# A nanobody against nitrogen regulatory protein P-II

The target was nitrogen regulatory protein P-II from Spiroplasma.

Target sequence: MIVNEKSNLLIVYFETGEEVINQISNIIREYKLIDAKISGYGYLERIEYGVLSQIDPFFLSKHLQEGLITVTDFLGMIENREFNIMVSSVDSNFLRHQGKLISGIVINSFTLILEILTTE

Starting nanobody, numbered sequentially along the chain: QVQLQESGGGLVQPGGSLRLSCAASGFTFSDYLMYWVRQAPEKGLEWVSTIGSSGSKAYYKDSVKGRFTVSRDNAKNTLYLQMNSLKPEDAAQYYCATVLYGYTSKYYRGQGTQVTVSS

Co-folded model of the target and the binder:
Amino acid sequence: MIVNEKSNLLIVYFETGEEVINQISNIIREYKLIDAKISGYGYLERIEYGVLSQIDPFFLSKHLQEGLITVTDFLGMIENREFNIMVSSVDSNFLRHQGKLISGIVINSFTLILEILTTE
Amino acid sequence: QVQLQESGGGLVQPGGSLRLSCAASGFTFSDYLMYWVRQAPEKGLEWVSTIGSSGSKAYYKDSVKGRFTVSRDNAKNTLYLQMNSLKPEDAAQYYCATVLYGYTSKYYRGQGTQVTVSS
Repeated sequence: MIVNEKSNLLIVYFETGEEVINQISNIIREYKLIDAKISGYGYLERIEYGVLSQIDPFFLSKHLQEGLITVTDFLGMIENREFNIMVSSVDSNFLRHQGKLISGIVINSFTLILEILTTE
Repeated sequence: QVQLQESGGGLVQPGGSLRLSCAASGFTFSDYLMYWVRQAPEKGLEWVSTIGSSGSKAYYKDSVKGRFTVSRDNAKNTLYLQMNSLKPEDAAQYYCATVLYGYTSKYYRGQGTQVTVSS
């Protein structure tokens, strides 16, 4: 991956085969991020996502799709070094895959934008 | 509590082989993807390999494809990295890692094992 710093932004370019969740975790550790907004776009060859199926106790049902996947929404937060990402995507059969991102393997390219939040 | 402990590092000549192990405890190992990452002196963390929760699907950084093989034994809660045809550029501290997901996603990494490649 390549990381480009612009003021309070980190712009991150992932390469084919990289896994998005692991790389965000590495960035949080390496850049000592505490709080940030997450956005992104790109393409995956594998997505694993969770859908809320129970509240008490809290439980996400896990879903897996392999193939060519276009990410249409990718939004989240880093809060106190922990994070959540909600994703919307479409596969090559035009089926939707939406939920909490558990993992994603990049194909071709994926761009991540981290907006670092400061306390005032 | 989540614990990850790497072992199997050491000194090897170029072209040699090593097998790294990672013992996992404190979570349901078979539910989660596992990662190998490495760090050379004065360099950032470098992703090496990812393995799916069942062990049936694996992904590699291009520079290690064909030389490294990641595997897991879910009955023993153990992750492995077989490293063949080692090069000087593979010398690094190697870590196993995972991200536990629930309400939030949280990264866990072991303390690492050193791989040294020298003539």

All structures and effects on binding described here were computed, not measured.

## CDR1 and CDR3

The first design changed the binder's Tyr35 to Asn in CDR1 and Thr104 to Ser in CDR3. Tyr35 had rested against target Glu19 and Asn22, hydrogen-bonding to the glutamate, while Thr104 had both touched and hydrogen-bonded to target Glu82. Predicted affinity was about the same, so the starting sequence remained the parent, the best design so far and the base for the next change. Asn35 bonded to target Asn22 instead, and Ser104 kept the bond to Glu82. Binder Lys61 gained a salt bridge to target Glu15 as binder Lys106 lost one to Glu82, so the exchanges may have balanced out.

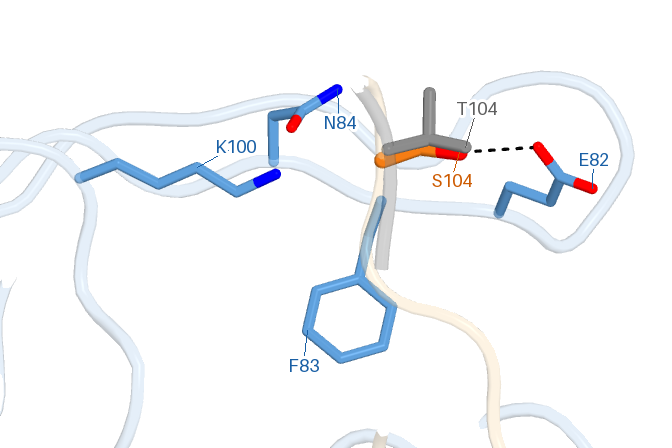
Thr104 to Ser, with the old side chain in gray, the new one in orange, and target Glu82, Phe83, Asn84 and Lys100 in blue. In every panel, a dashed line is a polar contact in that particular model; a bond that most other predictions lack is treated as absent in the text.

The next design changed Leu33 to Phe in CDR1, where the leucine had lain against target Ser103. It was predicted to bind worse and was set aside. No reliable pose emerged, so it is only an inference that the larger, rigid ring fitted poorly.

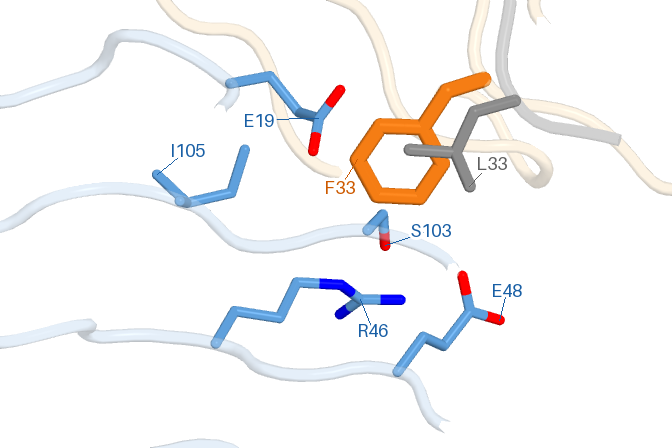
Leu33 to Phe, among target Glu19, Arg46, Glu48, Ser103 and Ile105.

In CDR3, Ser105 to Pro replaced a residue that touched target Phe83 and shared a backbone-to-backbone hydrogen bond with it. Predicted affinity was far lower, and the parent stayed. Proline lacks an amide hydrogen and restricts the backbone, which may have unsettled the loop in this particular parent, but without a dependable model of the complex the cause remained open.

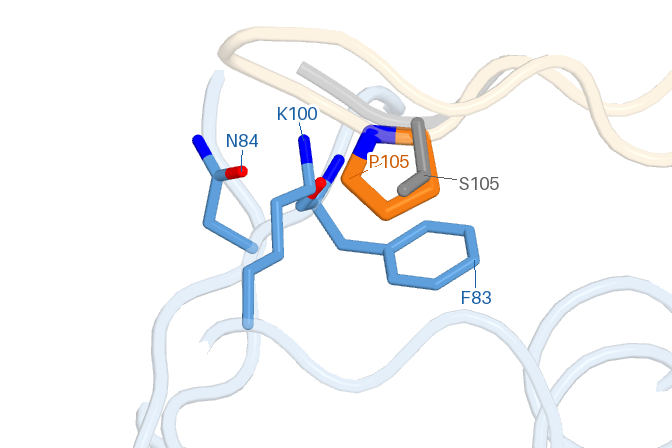
Ser105 to Pro, overlaid on the parent's pose, with target Phe83, Asn84 and Lys100.

## CDR2 near target Lys62

Ser53 to Asp altered a CDR2 residue that had only grazed target Lys62. This design was predicted to bind better and became the parent. Asp53 formed a salt bridge with that lysine, although it also sat near the negative charge of target Glu48. The attraction presumably outweighed the repulsion.

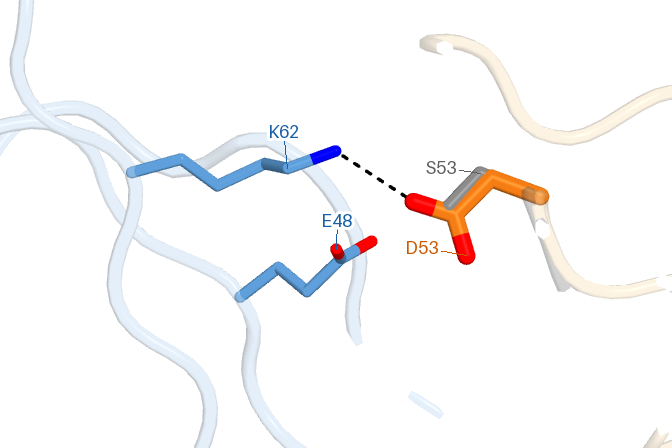
Ser53 to Asp, beside target Glu48 and Lys62.

## CDR3 along the target helix

Two CDR3 changes came together, Thr104 to Pro and Tyr107 to Lys. Thr104 had been hydrogen-bonded to target Glu82, and Tyr107 had lain across Ser25 and Arg29 of the target helix while bonding to its Asn26. The pair lowered predicted affinity, and neither was kept. Pro104 still touched Glu82 but without the hydrogen bond. Lys107 retained Ser25 and Asn26 but lost Arg29, whose positive charge it shared. Elsewhere, binder Tyr59 gained contacts, while binder Asp31 and Asp53 lost their links to target Lys62 and binder Tyr103 its bond to target Asn84. Lost polar contacts or charge repulsion could have contributed, but neither change could be blamed alone.

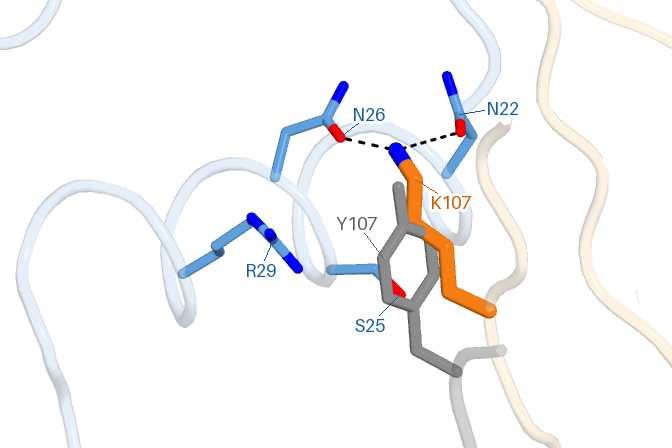
Tyr107 to Lys, with target Asn22, Ser25, Asn26 and Arg29.

Tyr107 to Asn, made alone, removed the same ring from target Ser25, Asn26 and Arg29. The design was predicted to bind about as well as the parent, which was retained. Asn107 touched Ser25 and hydrogen-bonded to Arg29, while backbone hydrogen bonds from binder Asp31 to target Lys62 and binder Gly102 to target Lys100 disappeared. An aromatic ring seemed dispensable here.

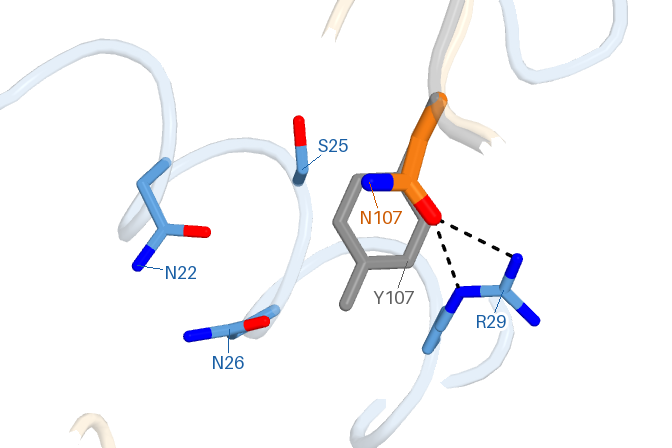
Tyr107 to Asn, facing target Asn22, Ser25, Asn26 and Arg29.

## CDR2 near target Ile105

The binder's Tyr59 leaned on target Ile105, and the next design changed Tyr59 to Leu. Predicted affinity was much lower, so the tyrosine stayed. The variant could not be placed on the target with confidence. Leucine keeps the hydrophobic character but gives up the flat ring and hydroxyl, suggesting that hydrophobicity alone was not enough.

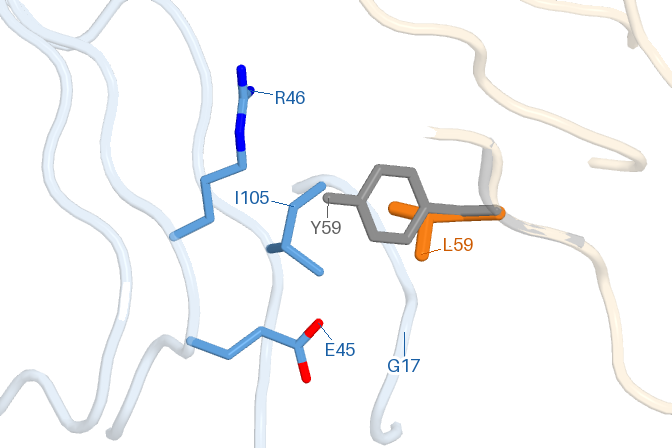
Tyr59 to Leu, with target Gly17, Glu45, Arg46 and Ile105.

## CDR3 between the target's helix and strands

Ser105 to Tyr enlarged the CDR3 residue that touched target Phe83 and bonded to its backbone. Predicted affinity was higher, and the change was carried forward alongside Asp53. Tyr105 contacted Ile21 in the target helix and Phe83, Asn84, Lys100 and Leu101 in the target strands, and it hydrogen-bonded to the backbones of target Ile85 and Leu101. Binder Lys106 lost its packing against target Glu82. The tyrosine probably filled space that serine left empty, supplying both nonpolar surface and a partner for backbone polar groups.

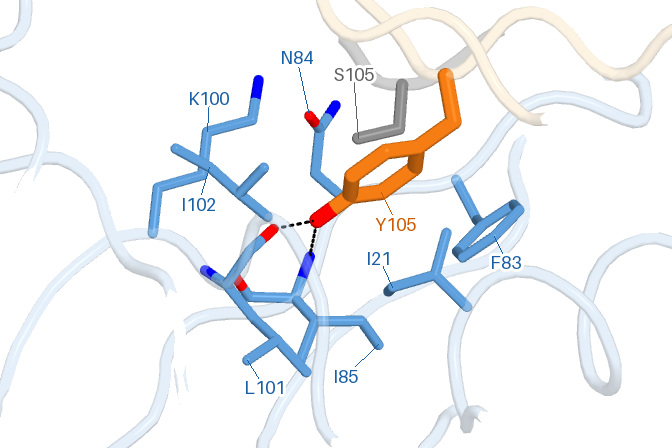
Ser105 to Tyr, among target Ile21, Phe83, Asn84, Ile85, Lys100 and Leu101.

Tyr105 to Gly then removed the binder side chain spanning target Ile21, Phe83 and their neighbors. This design was predicted to bind far worse and was dropped. It gave no trustworthy pose, but glycine would be expected both to vacate the space and to make the loop more flexible.

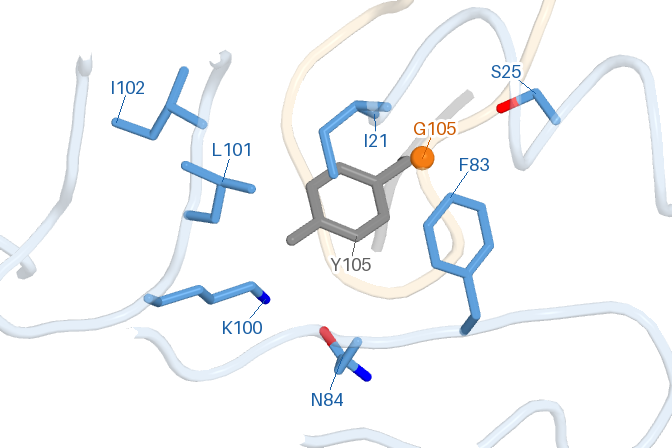
Tyr105 to Gly, overlaid on the parent's pose, with target Ile21, Phe83, Asn84, Lys100 and Leu101.

Also in CDR3, Val99 to Leu lengthened a side chain that sat against target Ile21 and Asn22. Predicted affinity fell sharply, and valine was kept. Leu99 still touched Ile21 but no longer Asn22. That small loss hardly explained so large a fall; perhaps the position needed a compact side chain, branched close to the backbone.

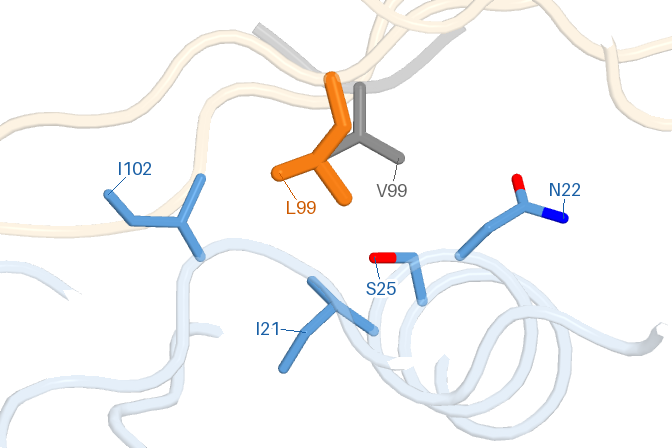
Val99 to Leu, with target Ile21, Asn22, Ser25 and Ile102.

Tyr105 to Pro again replaced the binder tyrosine that reached from target Ile21 to the strands around Phe83 and Leu101. Predicted affinity was essentially unchanged, and the parent kept Tyr105. Pro105 touched only target Ile21 and Phe83, hinting that covering these hydrophobic residues mattered more than hydrogen bonding. Yet the earlier proline design, which differed only in having Ser53, had fared very poorly. The contacts did not explain that difference, which is a reason to avoid judging a residue from a single background.

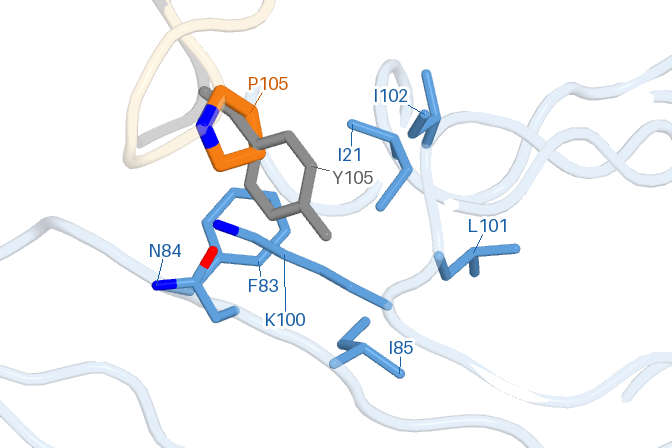
Tyr105 to Pro, among target Ile21, Phe83, Asn84, Ile85, Lys100 and Leu101.

## Around target Gly17, Arg46 and the helix

In CDR2, Thr50 to Gly replaced a residue hydrogen-bonded to the backbone of Gly17 in a target loop. The design was predicted to bind much worse and was not kept. Gly50 made no lasting contact with the target, although binder Tyr105 gained a backbone bond to target Phe83 and contact with target Ile85. The cost may have come from losing threonine's bond, its support of the local structure, or both.

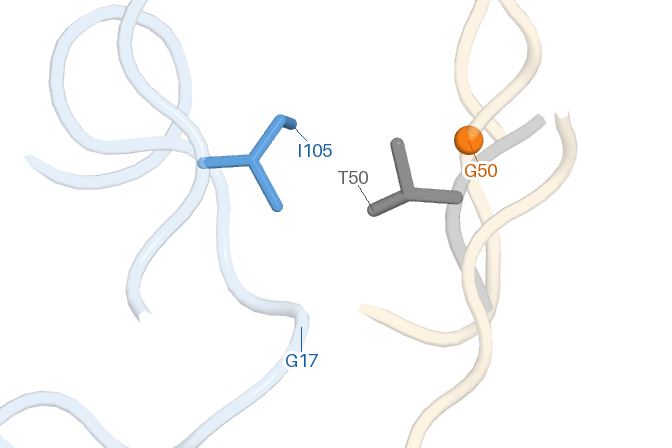
Thr50 to Gly, with target Gly17 and Ile105.

Leu33 to Tyr changed a CDR1 residue that, in this parent, only brushed target Glu19, Arg46, Ser103 and Ile105. Predicted affinity was far lower, and leucine remained. Tyr33 hydrogen-bonded to target Arg46 and pressed against it, Glu48, Ser103 and Ile105. More contacts need not mean a better fit: as with phenylalanine, the ring may have crowded the site.

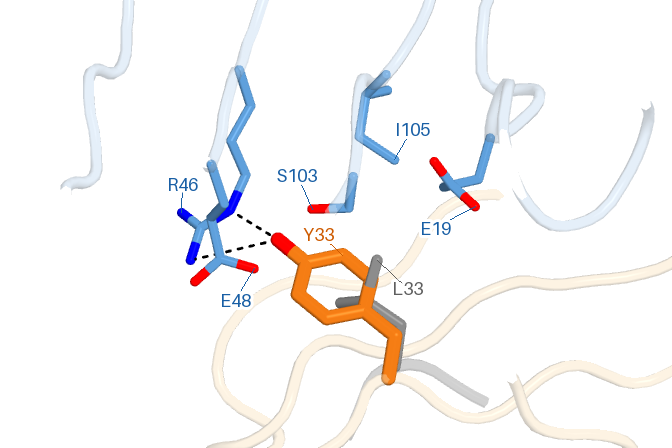
Leu33 to Tyr, among target Glu19, Arg46, Glu48, Ser103 and Ile105.

The next design combined Gly52 to Ile in CDR2 with Val99 to Thr in CDR3. Gly52 had made no consistent target contact, whereas Val99 had touched target Ile21 and Asn22. The combination was predicted to bind better, and both changes entered the parent. Ile52 lay against target Arg46, and Thr99, similar in shape to valine, kept contact with Ile21. Binder Lys57 switched its salt bridge from target Glu66 to Glu45, and binder Tyr107 lost contact with target Arg29. The added surface against Arg46 was a plausible benefit, but neither change was tested alone.

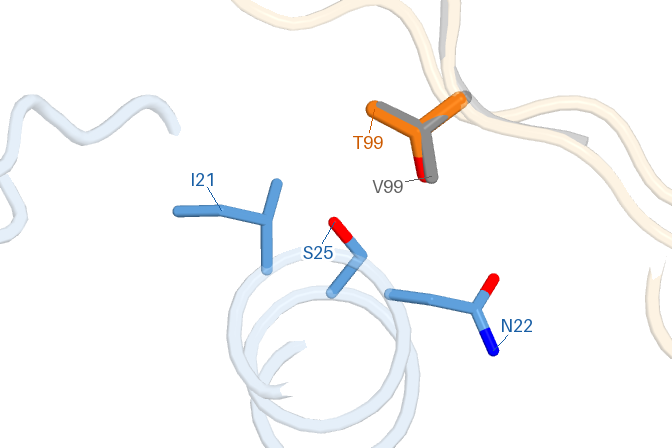
Val99 to Thr, with target Ile21, Asn22 and Ser25.

Tyr107 to Phe removed the hydroxyl from a binder residue that now touched target Ser25 and Asn26 and hydrogen-bonded to the latter. Predicted affinity hardly moved, and the parent stood. Phe107 contacted target Ile21, Ser25 and Phe83. Binder Thr99 traded its Ile21 contact for a hydrogen bond to target Asn22, and binder Tyr105 stopped packing against target Lys100 and Leu101. The new hydrophobic contacts may have offset the losses.

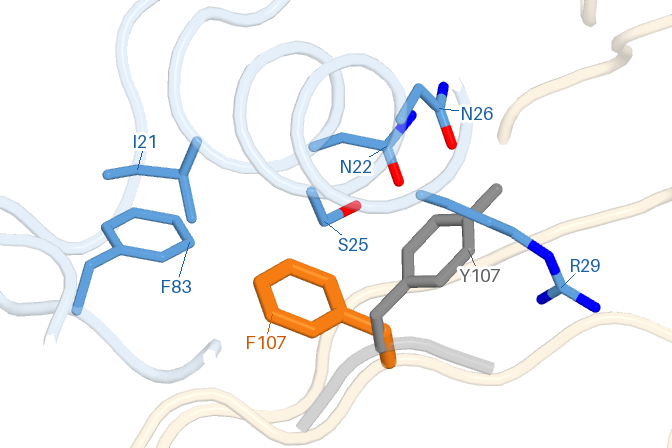
Tyr107 to Phe, with target Ile21, Asn22, Ser25, Asn26, Arg29 and Phe83.

Another design paired the binder changes Leu33 to Trp and Thr50 to Asn. The leucine had touched target Ile105, and the threonine had bonded to the backbone of target Gly17. It was predicted to bind far worse, and both changes were discarded. Asn50 preserved the Gly17 bond, while Trp33 contacted target Glu19, Arg46 and Ile105 and bonded to Glu48. Binder Tyr107 regained target Arg29, but binder Asp53 lost a salt bridge to target Arg46. Crowding would fit the other aromatic residues tried at binder position 33, though Asn50 might also have contributed.

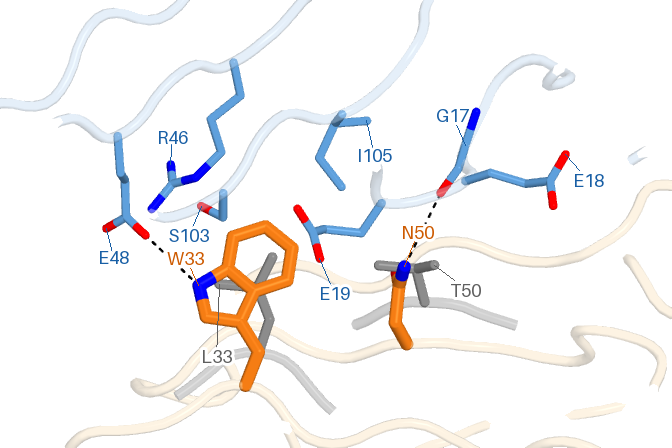
Leu33 to Trp and Thr50 to Asn, with target Gly17, Glu19, Arg46, Glu48 and Ile105.

Asp53 to Gly removed the CDR2 carboxylate, whose salt-bridge partner in this parent was target Arg46 rather than Lys62. Predicted affinity was lower, so aspartate stayed. Gly53 had no stable target contact, and renewed contact between binder Tyr107 and target Arg29 evidently did not compensate. Together with the comparison to serine, this suggested that a negative charge suited the nearby basic residues of the target.

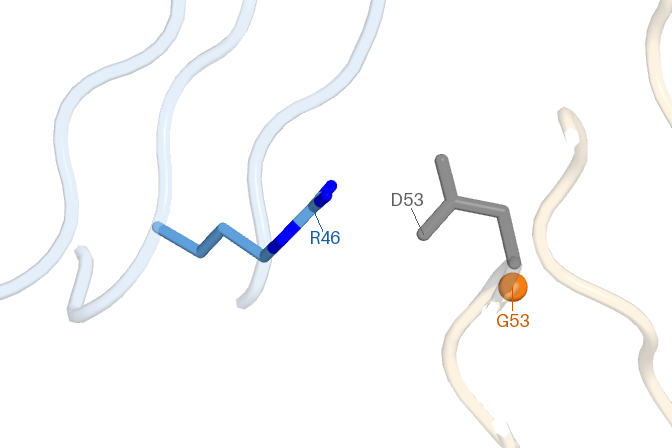
Asp53 to Gly, beside target Arg46.

## The whole interface

The best design carried Gly52 to Ile, Ser53 to Asp, Val99 to Thr and Ser105 to Tyr. It was predicted to bind far better than the starting nanobody, and its interface was modelled with confidence.

Final sequence: QVQLQESGGGLVQPGGSLRLSCAASGFTFSDYLMYWVRQAPEKGLEWVSTIIDSGSKAYYKDSVKGRFTVSRDNAKNTLYLQMNSLKPEDAAQYYCATTLYGYTYKYYRGQGTQVTVSS

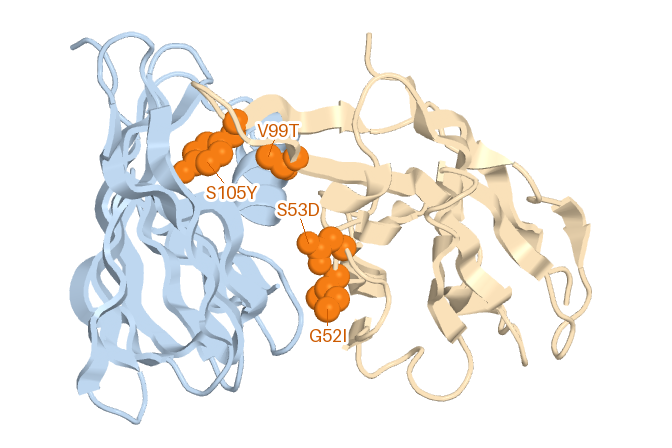
The final complex, with the target in pale blue, the binder in pale orange and side chains that differ from the start as orange spheres.

In the binder's CDR3, the predictions favored a residue at 105 that covered target Ile21 and Phe83. Tyrosine did so while also bonding to the target backbone; proline matched it in one background but fared badly in another. Position 99 favored compact valine or threonine, whereas 107 tolerated tyrosine, phenylalanine or asparagine.

In CDR2, they favored Thr50 against the backbone of target Gly17, an acidic residue at 53 within reach of target Arg46 or Lys62, and Tyr59 beside target Gly17, Glu45 and Ile105. Binder Ile52, against Arg46, was supported only in combination with Thr99.

The predictions argued against aromatic replacements for binder Leu33, leucine at binder positions 59 or 99, and glycine at 50, 53 or 105. They also disfavored pairing Pro104 with Lys107 in the binder.